Mutations in a 63-residue minibinder against a DUF1871 domain-containing protein

Target, a DUF1871 domain-containing protein from Bdellovibrio (the sequence may be one domain of it): MSDQTGYKEVLENLRRYLQHWDPVGVIPNLIKDGHAPSEYDSYAGPLYTLLASGASEEKVEEHLKQCLKYMGLHYVEKRDRAMAKSLHTYFKNSGF
Binder, the starting design and first template: NRERERRRLVRELKRLVDELARKYPPDSEDRRRAENIAKVVARRGSRLLIEVQARGIRRLLAQ

Computed backbone of the complex, before any changes:
Amino acid sequence: MSDQTGYKEVLENLRRYLQHWDPVGVIPNLIKDGHAPSEYDSYAGPLYTLLASGASEEKVEEHLKQCLKYMGLHYVEKRDRAMAKSLHTYFKNSGF
Amino acid sequence: NRERERRRLVRELKRLVDELARKYPPDSEDRRRAENIAKVVARRGSRLLIEVQARGIRRLLAQ
């Protein structure tokens, strides 16, 4: 898990978290139409960098708020705070 | 051109949302979700996302 393969696995898992989060709500219809569910893939790298810097859960939450603002969306505390907690916990437990 | 085509797709998406609103009551979760997604993709979405959402609404209308 600490080699180059492990790094790639962490990035892919972050992509899956972002796809599940799907704050715009487009992933199910993309899949039904036969498209890759890649809408949020560009967010994975910056998210990894933030988590690898040792960011607190609160900093992850603030980062998600900025992502939502870029998407034209408002922060939804129940959904988005839960996602920030999940990402922080996942990364802390990943060994990276 | 691409911008003219995008505006046509947005107009069609808005027409489909109007049809959805005539078929489903305001408290329908499917209607509310479709309306919210349509608003976002009409403003900031690619032509692909606009088309995908339009097809999603057509599926709801076919029920």

The site on the target combined helix residues V26, N29, L30, K32, D33, K69, Y70 and M71 with loop residues V24, G25, H35, E39, G72 and L73. It therefore offered greasy patches, a positive charge at K32, a negative charge at D33 and exposed backbone near G25 and G72.

The binder met it with two helices. On helix 2, the R33 side chain hydrogen-bonded to the backbone of target G25, I37 packed against G25, V40 against V24 and L73, and R44 against G72. On helix 3, L48 lay against H35, L49 against V26, L30 and E39, and V52 against N29, L30 and D33. Q53 hydrogen-bonded to N29. R55 formed a salt bridge with D33, as did R59, which also hydrogen-bonded to N29 and lay along K32 despite the like charge.

The structures were modelled and each verdict on binding was computed from the modelled interface; nothing here was measured. Each mutant was compared with the template, the best design so far, and replaced it only when predicted to bind better.

The first mutant, R33I, was predicted to weaken binding greatly, so the template stayed. In the template, R33 on binder helix 2 hydrogen-bonded to the backbone of target G25. The mutant gave no trustworthy placement, so I33's contacts could not be read. Isoleucine has no polar group to replace that hydrogen bond, which probably contributed.

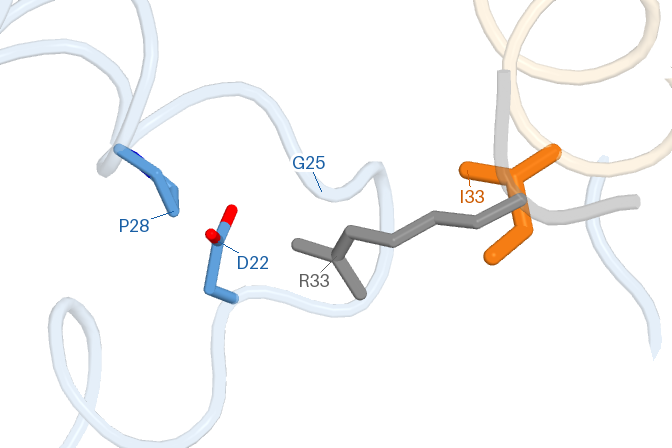
Close-up of R33I with target residues D22, G25 and P28; the old side chain is gray, the new one orange and the target's residues blue. The close-ups each come from a single predicted structure, whose polar contacts are dashed; some don't hold up in repeat predictions, and the text doesn't count them.

The next mutant, V52N, was also predicted to weaken binding by a large margin, and the template was kept. V52, on binder helix 3, had packed against target N29, L30 and D33. Asparagine's contacts could not be established with any confidence. A likely reason is that its polar side chain suited greasy L30 less well than valine did.

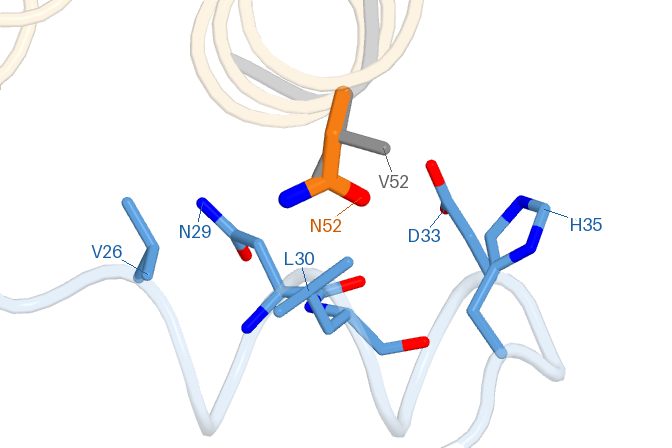
Close-up of V52N, laid onto the earlier design's pose, with target residues V26, N29, L30, D33 and H35.

I37T/L49Q paired a mutation on each helix. It was predicted to weaken binding, plainly though less drastically, and was dropped. I37 had rested on target G25, and L49 on V26, L30 and E39. Neither new side chain had a dependable position in the model. Polar glutamine was perhaps a poor partner for V26 and L30, but the pair did not show which mutation did the harm.

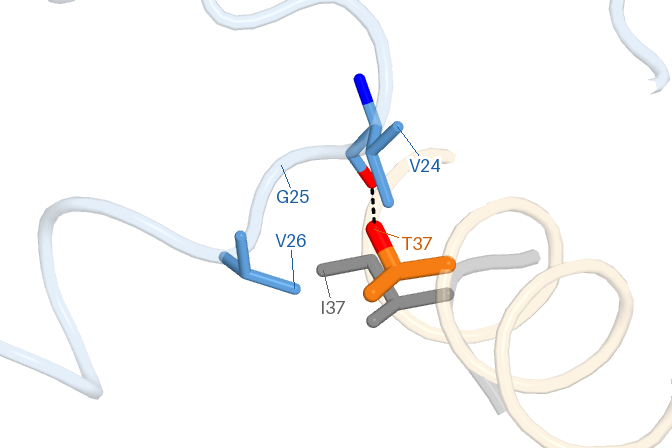
Close-up of I37T with target residues V24, G25 and V26.

L48Y/V52Y put two tyrosines on helix 3 and was predicted to weaken binding greatly; the template held. L48 had packed against target H35, and V52 against N29, L30 and D33. The model could not place the tyrosines reliably. Their bulk may have been too much for the space the smaller side chains had filled, though the two effects were not separated.

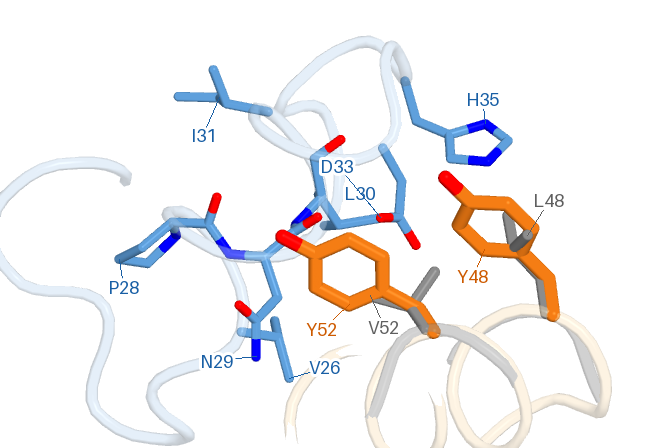
Close-up of L48Y and V52Y, laid onto the earlier design's pose, with target residues V26, P28, N29, L30, I31, D33 and H35.

V52I made a much gentler change at the same position, yet it too was predicted to weaken binding greatly, leaving the template in place. Isoleucine is as greasy as valine and only slightly larger, so lost greasiness could not be the explanation. Without a reliable pose, the cause stayed open; a tight fit around N29, L30 and D33 is one possibility.

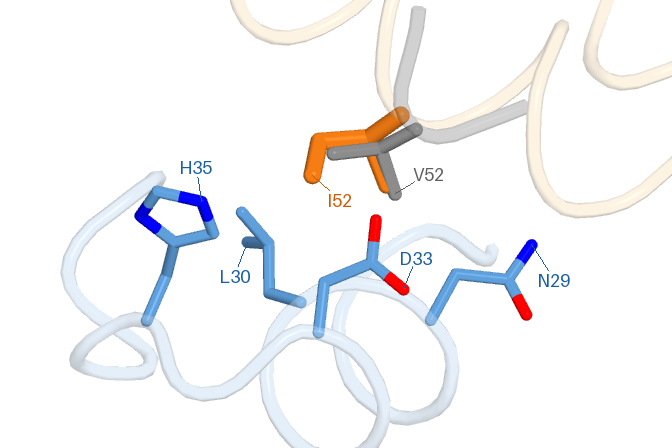
Close-up of V52I with target residues N29, L30, D33 and H35.

R55S was predicted to strengthen binding and became the new template. On helix 3, R55 had packed against target D33 and formed a salt bridge with it. S55 exchanged these for a hydrogen bond to D33. The binder's R59 still supplied a positive charge to D33, which may be why a small polar residue sufficed at 55.

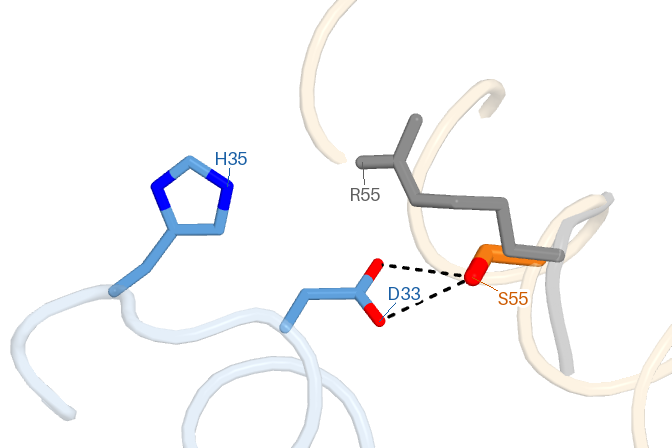
Close-up of R55S with target residues D33 and H35.

L48Q/R59N, made in that template, was predicted to weaken binding greatly and was set aside. L48 had covered target H35, while R59 had hydrogen-bonded to N29, lain along K32 and formed a salt bridge with D33. The new contacts were unresolved. Asparagine carries no charge, so it could not have renewed the salt bridge, a plausible part of the loss; the share due to L48Q is unknown.

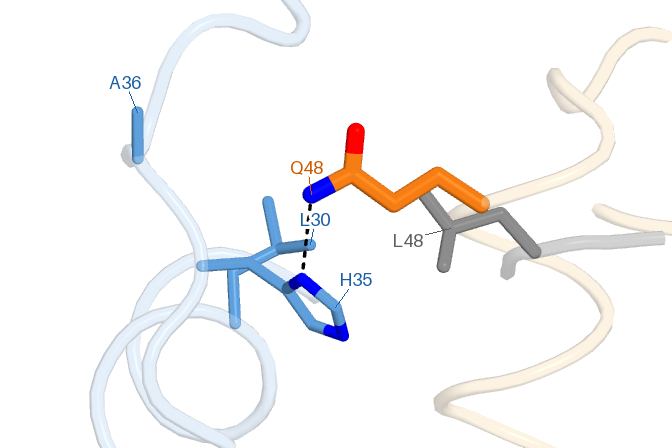
Close-up of L48Q with target residues L30, H35 and A36.

I37T/R44L, both on helix 2, was predicted to strengthen binding, and it took over as the template. I37 had packed against target G25; T37 instead hydrogen-bonded through its side chain to the backbone of V24 and packed there as well. R44 had packed against G72, whereas L44 only grazed Y70, M71 and G72. R33 lost its hydrogen bond to G25. Threonine's hydroxyl probably helped at V24, but the gain belongs to the pair.

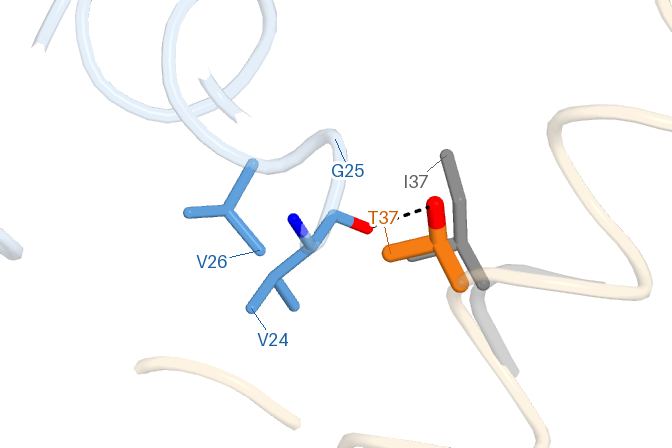
Close-up of I37T with target residues V24, G25 and V26.

L44T/R59Y was predicted to weaken binding greatly, so the template did not change. L44 had made only slight contact with target Y70, M71 and G72, while R59 held N29, K32 and D33. Neither replacement could be positioned with confidence. Tyrosine lacks the positive charge that had paired with D33, which may account for some of the damage.

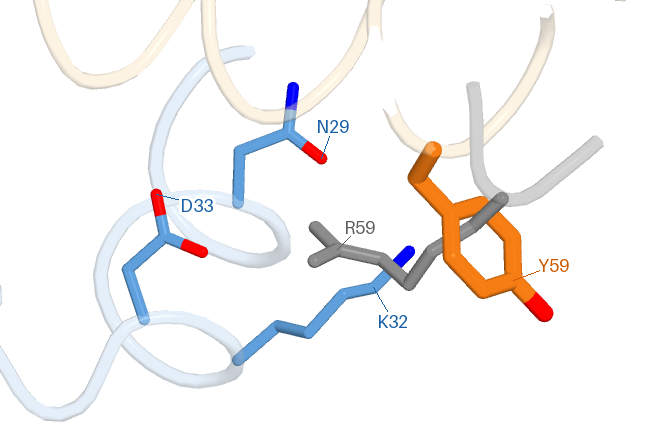
Close-up of R59Y with target residues N29, K32 and D33.

G56D, a single mutation on helix 3, was predicted to weaken binding by a wide margin and was not kept. G56 had no side chain to offer and merely brushed target N29. Aspartate's contacts remained unclear. It brought both bulk and negative charge to a spot where the binder had neither, and either could have disturbed the fit.

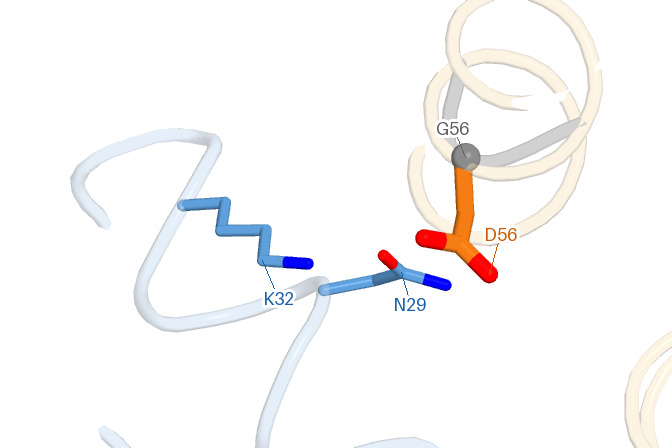
Close-up of G56D, laid onto the earlier design's pose, with target residues N29 and K32.

L49I/S55H was predicted to weaken binding greatly; the template remained. Here the contacts could be read. L49 had packed against target V26 and L30, while I49 packed against L30 and E39. H55 kept the hydrogen bond to D33 and packed against it. Elsewhere, V52 gained contact with D33, and Q53 a hydrogen bond to N29. Losing V26 may have mattered, but these contacts do not explain so large a drop.

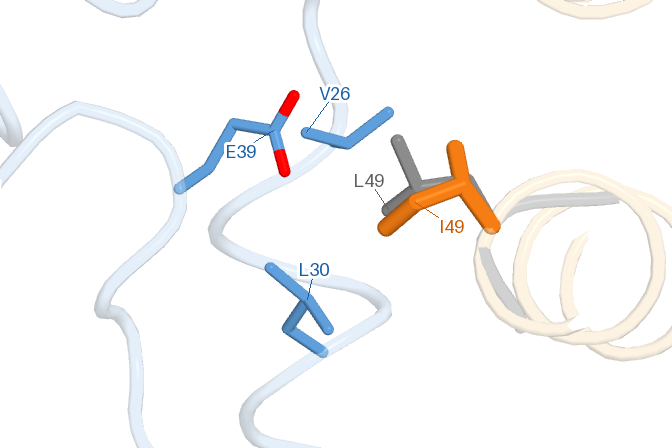
Close-up of L49I with target residues V26, L30 and E39.

T37I/R59K restored the original isoleucine at 37 and was predicted to weaken binding greatly, so it was discarded. T37 had hydrogen-bonded to the backbone of target V24, and R59 had engaged N29, K32 and D33. The model gave no clear view of either new side chain. Isoleucine could not make threonine's hydrogen bond, a probable cost. Lysine kept the positive charge at 59, so charge alone was evidently not enough to rescue the pair.

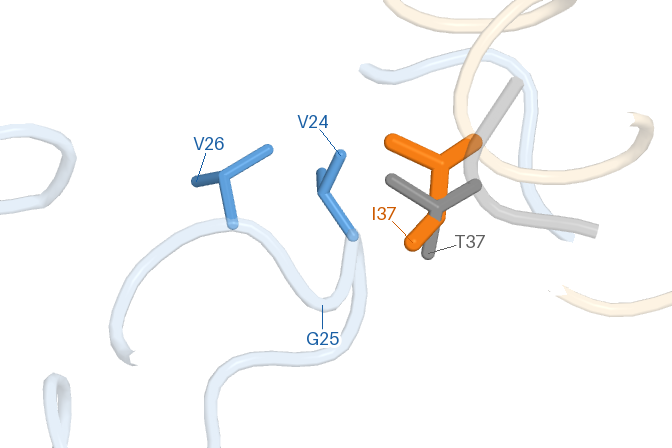
Close-up of T37I with target residues V24, G25 and V26.

L49R/S55N/R59N changed three helix 3 positions and was predicted to weaken binding greatly, with no change of template. L49 had packed against target V26 and L30, S55 had hydrogen-bonded to D33, and R59 had joined N29, K32 and D33. None of the replacements settled into a reliable pose. Arginine's charge was probably ill suited to the greasy pair V26 and L30, though the three effects cannot be divided.

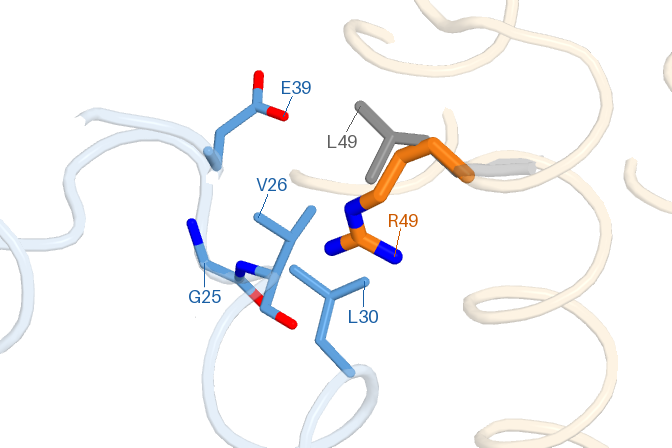
Close-up of L49R, laid onto the earlier design's pose, with target residues G25, V26, L30 and E39.

V41D, alone on helix 2, was predicted to weaken binding greatly and left the template as it was. V41 had only lightly touched target V24 and V26. No firm contact could be assigned to D41. A negative charge beside two greasy valines is unfavorable, which likely explains part of the result.

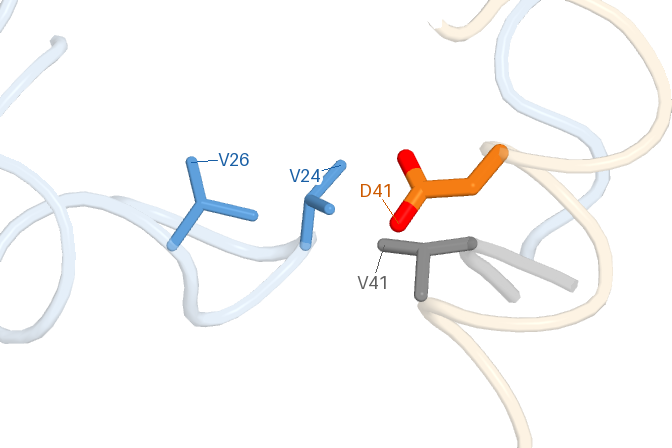
Close-up of V41D with target residues V24 and V26.

R43L/L48T/R59H was predicted to weaken binding greatly, and the template was retained. R43's side chain had hydrogen-bonded to the backbone of target G72, L48 had packed against H35, and R59 had held N29, K32 and D33. The replacements had no trustworthy contacts. Leucine cannot form R43's hydrogen bond, one likely loss among several that were not isolated.

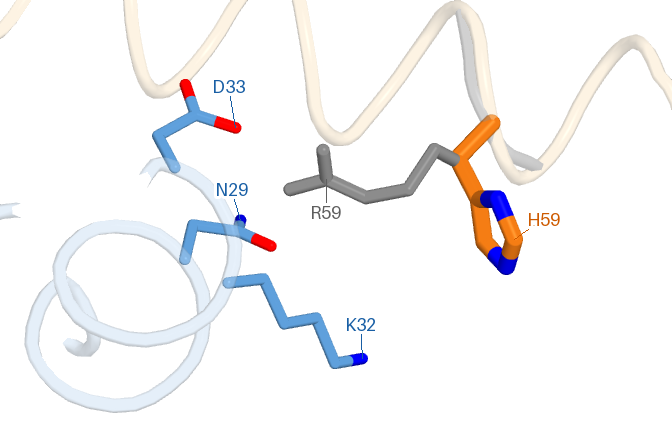
Close-up of R59H, laid onto the earlier design's pose, with target residues N29, K32 and D33.

L44D/L49R/R59E was likewise predicted to weaken binding greatly and went no further. L44 had grazed target Y70, M71 and G72, L49 had packed against V26 and L30, and R59 had formed its salt bridge with D33. The new arrangement was too uncertain to read. Glutamate at 59 would repel D33 rather than attract it, a reasonable partial explanation.

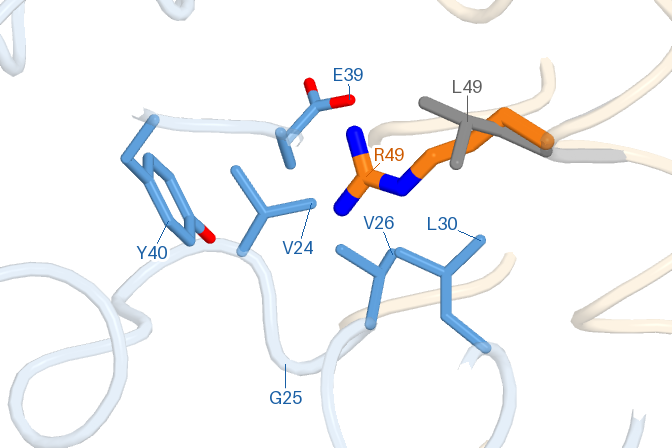
Close-up of L49R, laid onto the earlier design's pose, with target residues V24, G25, V26, L30, E39 and Y40.

P26A/L44R/E51R was predicted to strengthen binding and became the template. It restored the original arginine at 44. L44 had only skimmed target Y70, M71 and G72; R44 hydrogen-bonded to the backbone of Y70 and packed against G72. That polar reach probably helped. Loop residue 26 and helix 3 residue 51 had no steady target contact before or after, so the contacts do not reveal what they contributed.

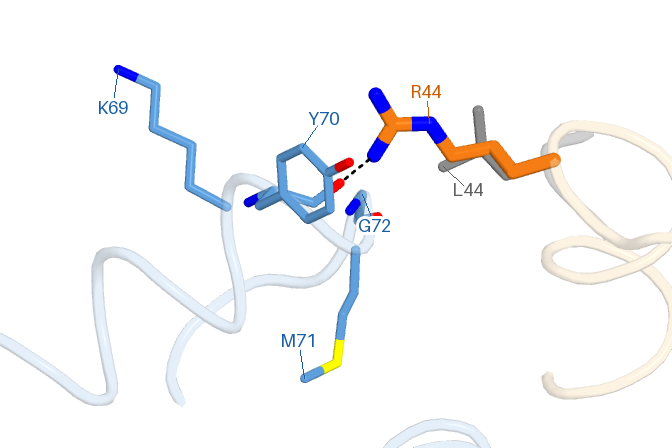
Close-up of L44R with target residues K69, Y70, M71 and G72.

T37M/V52K was predicted to weaken binding greatly, and the template stood. T37 had hydrogen-bonded to the backbone of target V24 and packed against it, while V52 had packed against N29 and L30. Neither substitute had a dependable pose. Methionine cannot replace threonine's hydroxyl, and this may have hurt, but lysine at 52 came with it and the two were not tested apart.

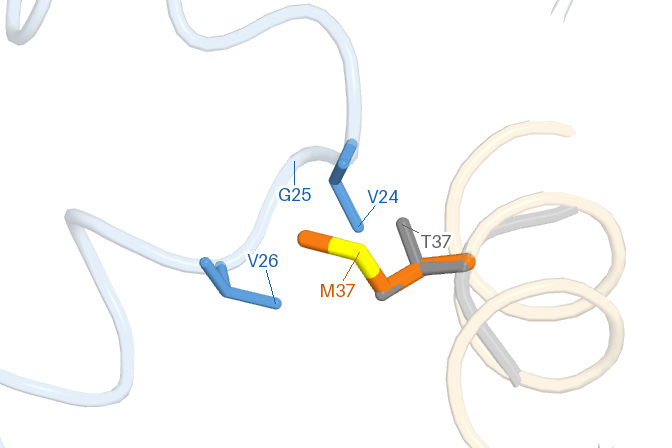
Close-up of T37M, laid onto the earlier design's pose, with target residues V24, G25 and V26.

The best design was therefore the P26A/L44R/E51R mutant. It differs from the starting design by P26A, I37T, E51R and R55S, and its predicted binding is far stronger. The model is confident of its interface.

Sequence of the best design: NRERERRRLVRELKRLVDELARKYPADSEDRRRAENTAKVVARRGSRLLIRVQASGIRRLLAQ

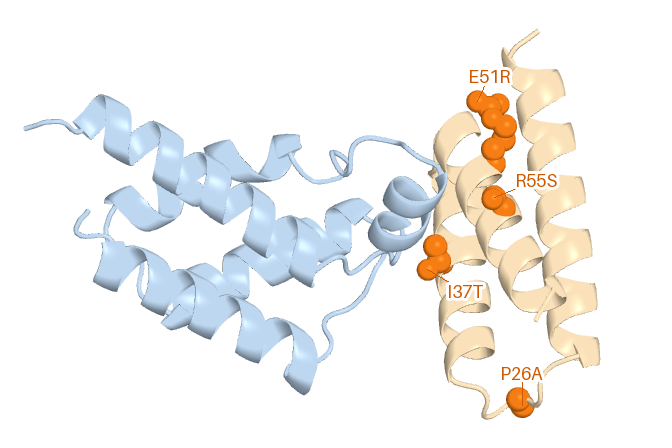
The whole complex, with the target pale blue, the binder pale orange and the side chains that differ from the start shown as orange spheres.

Taken together, the predictions favor a binder that sets a compact greasy strip on helix 3 against the target and surrounds it with well-placed polar groups. Position 52 favors valine, against target N29 and L30: asparagine and even isoleucine failed there alone, and tyrosine and lysine failed in combinations. Leucine is favored at 49, facing V26 and L30, and at 48, facing H35, though every replacement at these two positions came with other mutations. V40, against V24 and L73, was never varied.

Arginine is favored at 59, where it meets N29 and D33 and tolerates K32 nearby. Asparagine, tyrosine, lysine, histidine and glutamate all appeared in weaker predicted binders, but never alone. Serine at 55 has the clearest support of any change, since R55S improved the prediction by itself with a hydrogen bond to D33.

On helix 2, a small side chain that can hydrogen-bond to the backbone of V24 seems to suit position 37. Threonine did well beside R44L but not beside L49Q, so its partners matter. Arginines at 43 and 44 can reach the backbone of G72 and Y70, although neither was tested alone. R33I was harmful in the starting design, yet R33's hydrogen bond to G25 is absent from the best one, so its present role is unclear.

The predictions advise against a negative charge at 41 or 56, where aspartate alone was costly, and against polar or charged replacements at 49 and 52. What P26A and E51R add remains unresolved.